User: The target is a nucleoside 2-deoxyribosyltransferase from Micromonospora, possibly just one domain of it, and the binder is a nanobody.

Target sequence: MTTRLTITLCGSLTRAGRDLTRVHRALALAGHLVHAPTPPLPGEPTPTPEQYANLVLRHHAAIRRSDLVIAICPDGEPGDATRSEMAYAQLVGRHTRWAYDIDALLVDIAAGRLDQTEVPA

Starting nanobody: QVKLQESGGGLVQPGGSLRLSCASSVPVSDLIFMGWYRQAPGKQRELVAGIYPTGQAGYADSVKGRFTISRDDAKNTVFLQMNSLTTEDTAVYYCNALRLENGELKMYWGQGTQVTVSS

This is the structural model for those sequences.
């Protein structure tokens, strides 16, 4: 069993939601602690600005607790929220990884190769 | 549409100070997160300071203790006070804001202001 990491996932729920789920499950099965974006329920009203600020603060708090932050971006075109979250991860000194080839990431997870990157203290 | 305009850049000697301003065309209280990025020649743009509507702030380790981000809601302006500047702080500094639009966050950028720290 590899070293357990605390990992935050970033990515567009609308454009990368399936891949977010695939990676989340693979990381959980590998024994990692994972925070991922919270999908809206079907028919849910648009969050108010205050409610959305709470989601941003919650996600930033998860980033601050993480060993590694992974952006899931299979189409190569990250959205503004993902770009901001990854910039925040670097601001607070967390290791970041951009995943464009999701199958390659899944292979790395299964092989325990996530701790091969240098993780800042 | 959010328009951001930076000012306050310039040439300064090592150890000096500058104060950058970012004026917003909308109330800064409507913006979910505002920050200052910088881009040095040959480097990628990096976030160096950010501030929430609550006034809570975060800083990159490279600027912590020397830079202070603050906001003035009455002036619709965010500031970056930069003290104890070194040549490593030379960069174009960009103001950035996140606004919630139709359930999605959208980034807005200023055009940038040059900061040059040189003997």
């Amino acid at each position: 069993m590899t070293t357990r990491l605390t990992i935050t996932l970033c990515g567009s729920l609308t454009r990368a939601g399936r891949d977010l789920t695939r990676v989340h499950r693979a990381l959980a099965l590998a024994g990692h602690l994972v925070h991922a974006p919270t999908p809206p329920l079907p028919g849910e009203p648009t969050p108010t600005p205050e409610q959305y600020a709470n989601l941003v603060l919650r996600h930033h708090a998860a980033i601050r607790r993480s060993d590694l932050v992974i952006a899931i971006c299979p189409d190569g075109e990250p959205g503004d929220a993902t770009r901001s979250e990854m910039a925040y991860a670097q601001l607070v000194g967390r290791h970041t990884r951009w995943a464009y080839d999701i199958d390659a990431l899944l292979v790395d997870i299964a092989a325990g190769r996530l701790d091969q990157t240098e993780v800042p203290a | 549409q959010v328009k951001l305009q930076e000012s306050g850049g310039g040439l300064v000697q090592p150890g000096g100070s500058l104060r950058l301003s970012c004026a917003s065309s909308v109330p800064v209280s409507d913006l979910i997160f505002m920050g200052w990025y910088r881009q040095a020649p040959g480097k990628q743009r990096e976030l160096v300071a950010g501030i929430y509507p609550t006034g809570q702030a975060g800083y990159a380790d490279s600027v912590k203790g020397r830079f202070t981000i603050s906001r003035d809601d009455a002036k619709n302006t965010v500031f970056l006070q930069m003290n104890s500047l070194t040549t490593e702080d030379t960069a174009v500094y960009y103001c950035n804001a996140l606004r919630l639009e139709n359930g999605e966050l959208k980034m807005y950028w200023g055009q940038g202001t040059q900061v040059t720290v040189s003997s």

Where does the nanobody sit?

Reply: It lies across a mostly helical surface that includes the target's Y52, H60, D80, S84 and L91. Numbering runs sequentially along each chain, not by an antibody scheme. All structures and binding effects here come from computation, not experiment.

User: The nanobody's L100, in CDR3, rests against the target's Y52. What does L100Y do?

Reply: It gives a predicted gain and becomes the working design. Tyrosine keeps that contact, reaches the target's P47, T48 and P49, and hydrogen-bonds to the P47 backbone. Its ring probably suits the prolines while its hydroxyl anchors it.

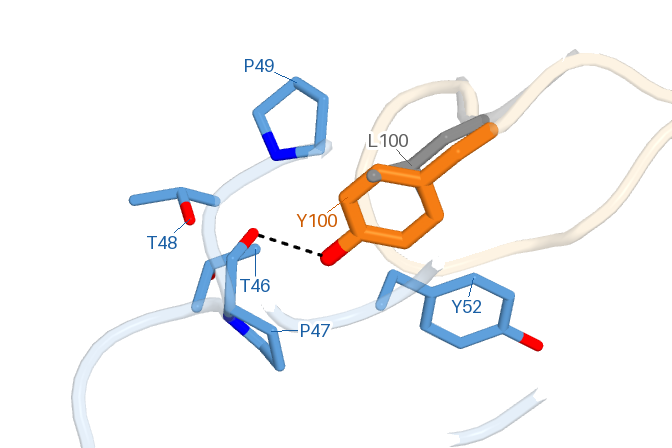
L100Y beside target T46, P47, T48, P49 and Y52, with the old side chain gray, the new one orange and target residues blue. Each close-up shows one of several predicted models, with close polar atoms joined by dashes; the description keeps to bonds found in a majority of the models.

User: P53, in CDR2, has no lasting contact with the target. What about P53K?

Reply: The modelled interface deteriorates, so proline stays. Lysine finds no stable partner either, and the contacts leave the loss unexplained.

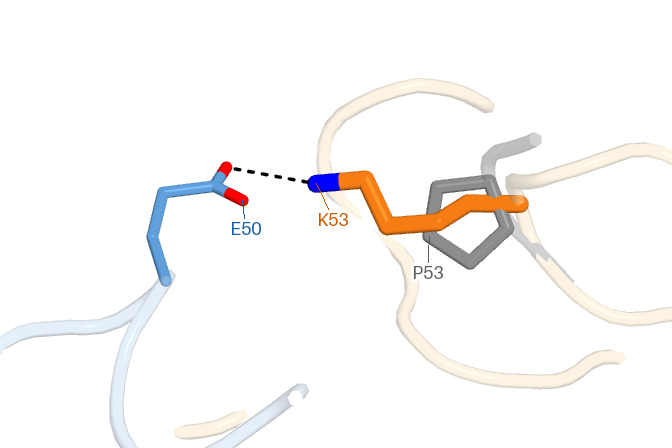
P53K near target E50.

User: And Y100F, at the tyrosine bonded to the target's P47 backbone?

Reply: That is a predicted loss. Phenylalanine touches the target's T46, P47 and Y52, but gives up the hydrogen bond, T48 and P49. The hydroxyl therefore seems central to tyrosine's advantage, and Y100 stays.

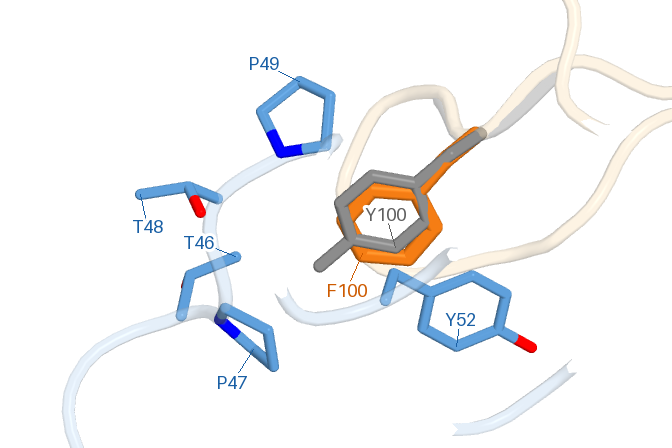
Y100F with target T46, P47, T48, P49 and Y52.

User: The nanobody's own Y52, in CDR2, lies against the target's L57 and H60 and hydrogen-bonds to H60. How does Y52F fare?

Reply: The modelled interface deteriorates sharply, and the variant is dropped. The ring keeps both neighbors and adds the target's Y88, but the hydrogen bond disappears, as does the contact between the nanobody's F33 and H60. A wholly nonpolar side chain may suit this spot poorly.

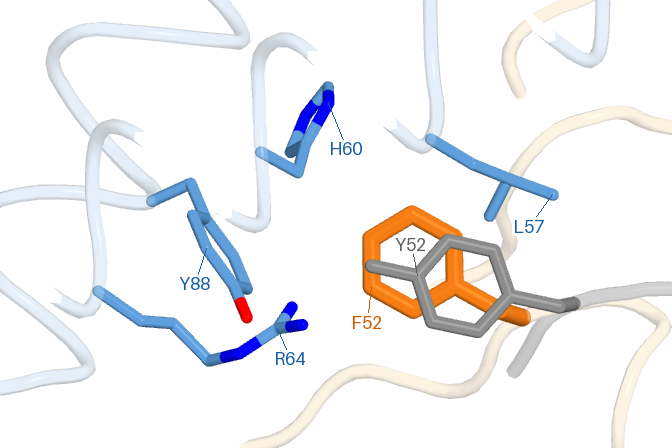
Y52F with target L57, H60, R64 and Y88.

User: G58, also in CDR2, only grazes the target's L91. What happens with G58D?

Reply: The modelled interface improves, and D58 joins Y100 in the working design. Aspartate hydrogen-bonds to the target's Y88 and sits against Y88 and V92. It likely supplies an acceptor for the tyrosine hydroxyl where glycine has no side chain to offer.

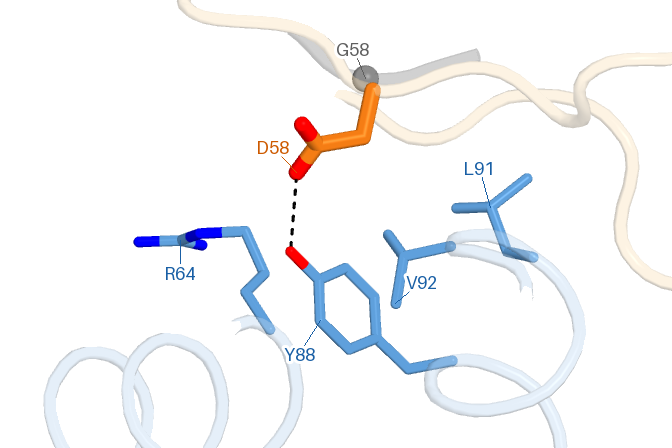
G58D with target R64, Y88, L91 and V92.

User: The nanobody's Y52 now hydrogen-bonds to both H60 and Y88 of the target, and still touches L57. What about Y52D?

Reply: There is little predicted change, so tyrosine stays. Aspartate keeps only the L57 contact, while the nanobody's D58 picks up the target's L91. Those hydrogen bonds thus look dispensable here. Polarity may matter more than any one bond, though Y52F lacks D58, which muddies the comparison.

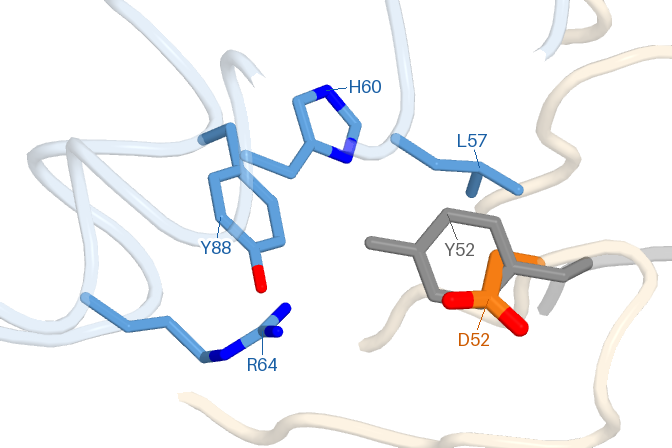
Y52D with target L57, H60, R64 and Y88.

User: P53 still has no steady partner. What does P53K do alongside D58?

Reply: This time the modelled interface holds level, and the replacement is not kept. Lysine again makes no lasting contact, so the contacts cannot say why the two backgrounds differ.

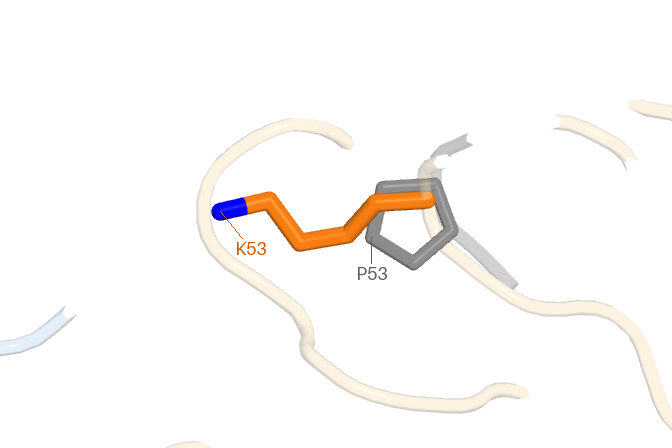
P53K, with no target residue close enough to draw.

User: G50, in CDR2, just brushes the target's L91. And G50R?

Reply: A large predicted loss follows, so glycine remains. Arginine meets the target's H60 and hydrogen-bonds to S84, but the nanobody's F33, L98 and Y100 lose contact with the target's Y88, S84 and P47, respectively. Its bulk probably disturbs the fit across the interface.

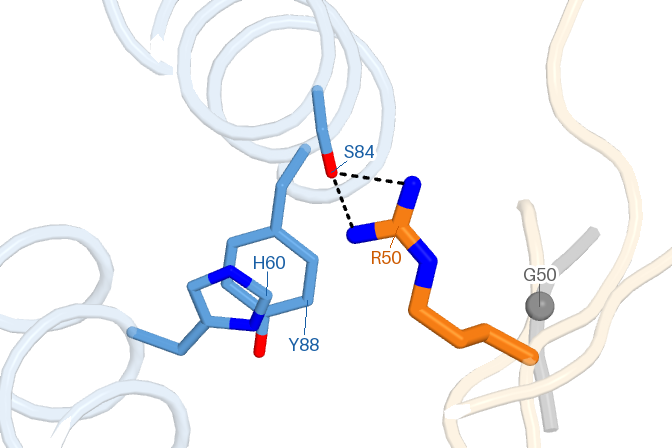
G50R with target H60, S84 and Y88.

User: M107, in CDR3, lies along the target's D80, R83 and S84, with its backbone hydrogen-bonded to D80. How does M107L compare?

Reply: The modelled interface deteriorates, and methionine stays. Leucine keeps the backbone bond but misses R83. The nanobody's L98 also loses the target's S84, although L105 gains V56. A branched side chain may lack methionine's flexible reach.

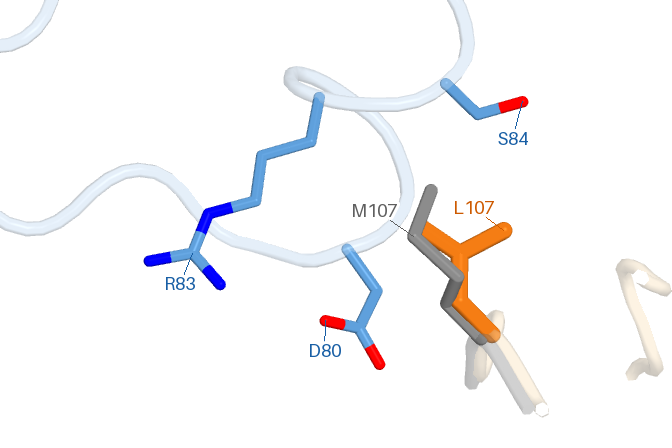
M107L with target D80, R83 and S84.

User: F33, in CDR1, contacts the target's H60 and Y88. What comes of F33M?

Reply: Predicted binding is essentially unchanged, so F33 remains. Methionine keeps Y88 and lets go of H60, suggesting that another sizeable nonpolar side chain can serve.

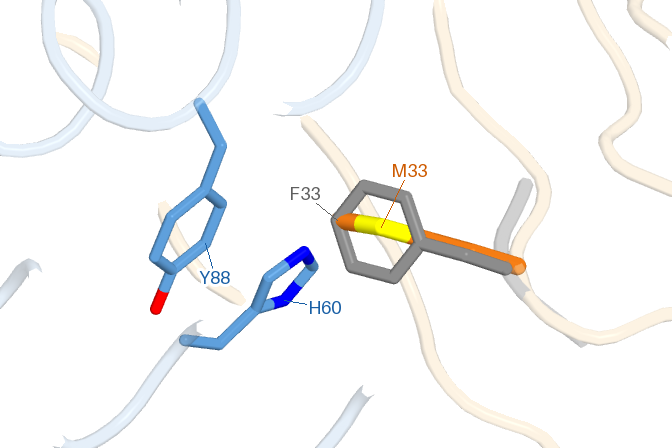
F33M with target H60 and Y88.

User: What about M107N, at the methionine spanning the target's D80, R83 and S84?

Reply: It brings a predicted loss and is set aside. Asparagine adds a hydrogen bond to the D80 backbone, and the nanobody's D58 forms a salt bridge with the target's R64, but position 107 no longer touches R83 or S84. As with leucine, shorter reach is a plausible cause.

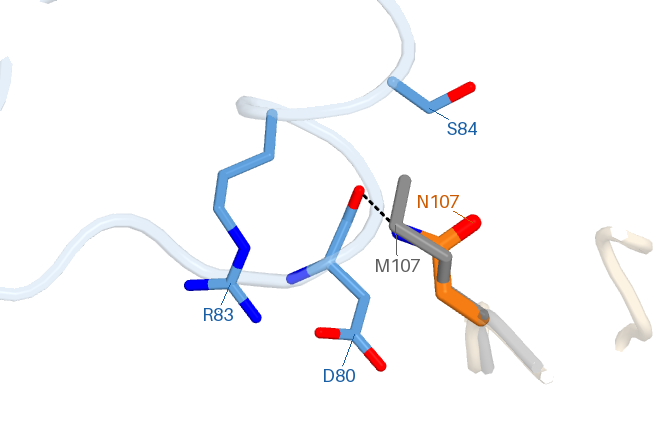
M107N with target D80, R83 and S84.

User: The nanobody's Y52 touches the target's L57 and bonds to H60 and Y88. How about Y52H?

Reply: The modelled interface stays much the same, and tyrosine is retained. Histidine contacts all three and keeps the hydrogen bond to H60. That fits the idea that this position accepts various side chains with a polar group.

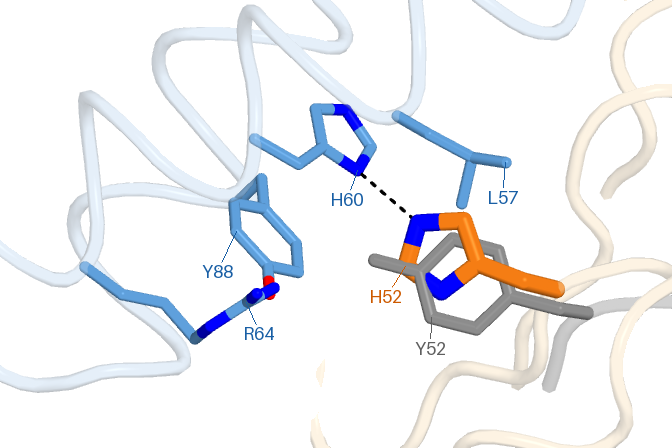
Y52H with target L57, H60, R64 and Y88.

User: L105, in CDR3, sits against the target's Y52 and A81. What does L105F do?

Reply: The result is a predicted loss, so leucine stays. Phenylalanine adds the target's V56, but the nanobody's Y100 loses its packing against P47. The larger ring may shift its CDR3 neighbor out of place.

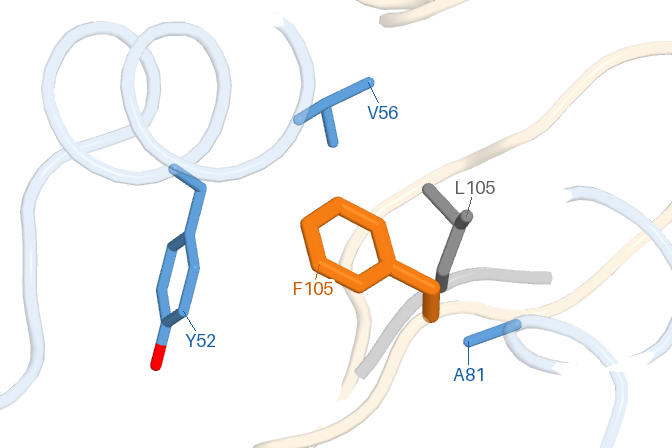
L105F with target Y52, V56 and A81.

User: And L105S, at that same leucine next to the target's Y52 and A81?

Reply: No clear predicted change emerges, and L105 is kept. Serine holds both contacts and hydrogen-bonds to the target's Y52 through its side chain and backbone. Those bonds perhaps offset the smaller nonpolar surface.

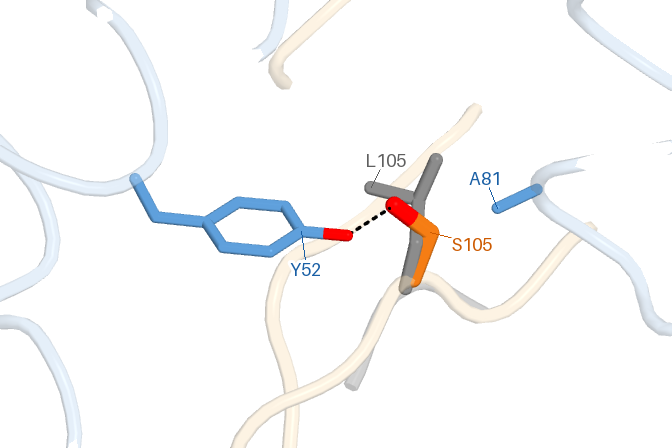
L105S with target Y52 and A81.

User: What happens with F33R, at the ring touching the target's H60 and Y88?

Reply: The modelled interface deteriorates, so phenylalanine stays. Arginine only skims the target's H60, S84 and Y88. It probably brings a charge with no partner while surrendering the packing on Y88 that methionine preserves.

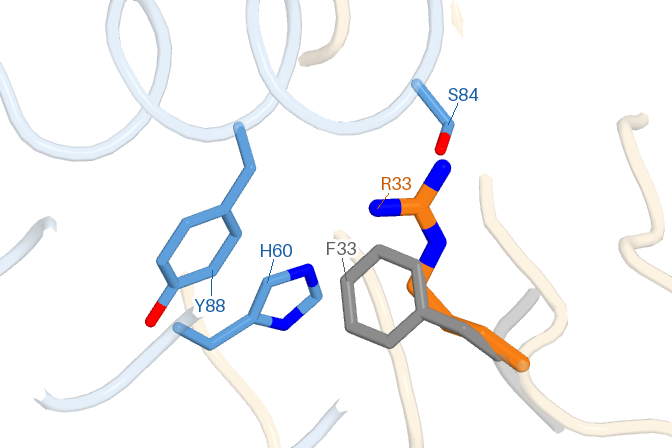
F33R with target H60, S84 and Y88.

User: K106, in CDR3, makes only glancing contact with the target's D80. What about K106N?

Reply: Predicted binding hardly moves, and lysine remains. Asparagine is just as loosely engaged, so the positive charge seems to contribute little despite the nearby aspartate.

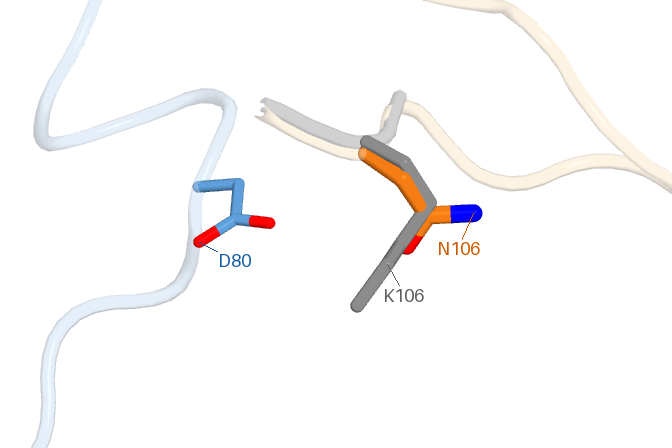
K106N with target D80.

User: L98, in CDR3, rests on the target's S84. How does L98K fare?

Reply: It is a predicted loss and is not carried forward. Lysine still touches S84, and the nanobody's L105 gains the target's D80, so the contacts offer no clear explanation. Burying a charge without a partner is one possible cost.

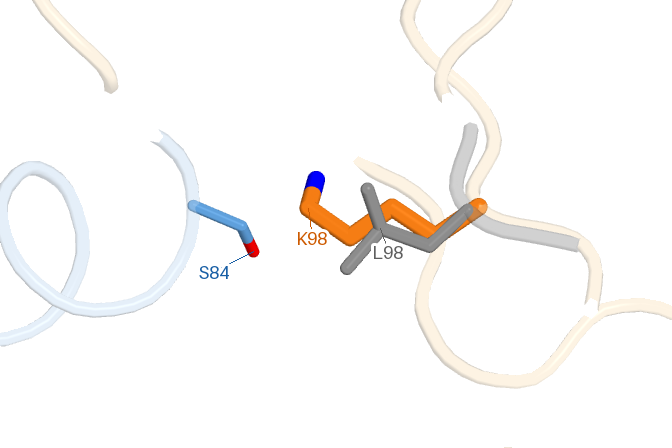
L98K with target S84.

User: What does G50A do, at the glycine grazing the target's L91?

Reply: The modelled interface is about as good as before, and glycine stays. Alanine also only grazes L91. There appears to be room for a methyl group, though not for arginine.

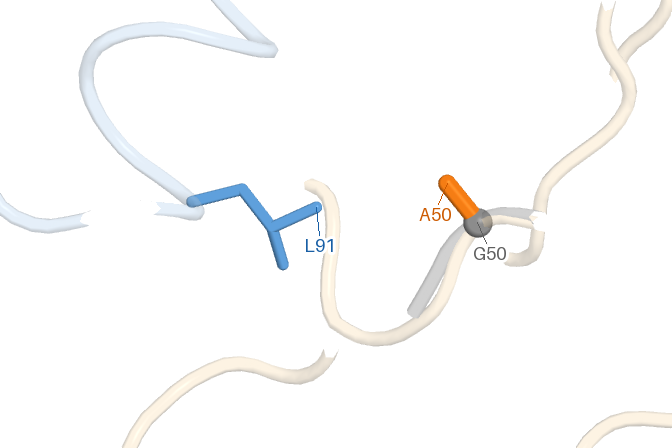
G50A with target L91.

User: And L98F, at the leucine on the target's S84?

Reply: The predicted loss is large, so leucine remains. Phenylalanine touches the target's D80 and S84, and the nanobody's D58 gains a salt bridge with R64. However, the nanobody's L105 loses the target's A81, and M107 loses S84. The ring likely crowds these CDR3 neighbors.

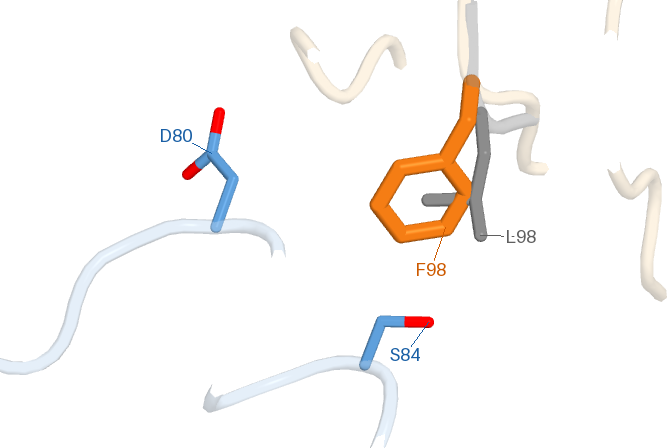
L98F with target D80 and S84.

User: Which design comes out best overall?

Reply: The one carrying L100Y+G58D, with a large predicted gain over the start and a confidently modelled interface.

Its sequence: QVKLQESGGGLVQPGGSLRLSCASSVPVSDLIFMGWYRQAPGKQRELVAGIYPTGQADYADSVKGRFTISRDDAKNTVFLQMNSLTTEDTAVYYCNALRYENGELKMYWGQGTQVTVSS

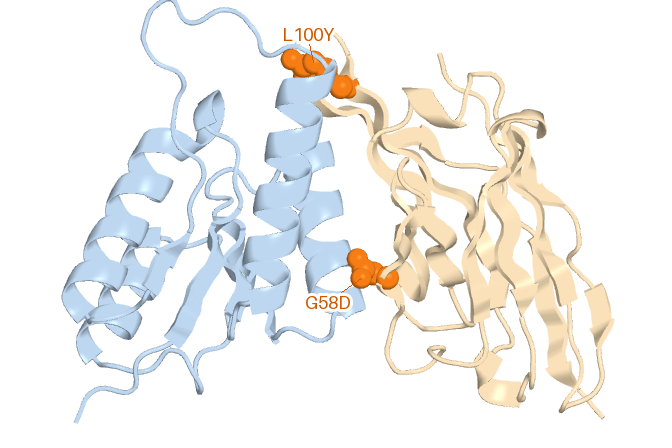
The whole final complex, with the target pale blue, the nanobody pale orange and the side chains that differ from the start as orange spheres.

User: So what does this target want from a binder?

Reply: The predictions favor a tyrosine at nanobody position 100, bonded to the target's P47 backbone, and an aspartate at 58, bonded to the target's Y88. They favor methionine at 107, reaching along the target's D80, R83 and S84, and leucine at 98. Position 33 suits phenylalanine or methionine, 52 accepts tyrosine, histidine or aspartate, and 105 takes leucine or serine. Position 50 should stay small.

The nanobody's I32 also contacts the target's A53 and V56, while framework Y37 and L47 cover the patch around A87, but no variant tests them.

The predictions argue against phenylalanine at nanobody positions 52, 98, 100 and 105, arginine at 33 and 50, lysine at 98, and shorter side chains at 107. Lysine at 53 offers nothing. Above all, they disfavor added bulk that makes a new contact while breaking those of its neighbors.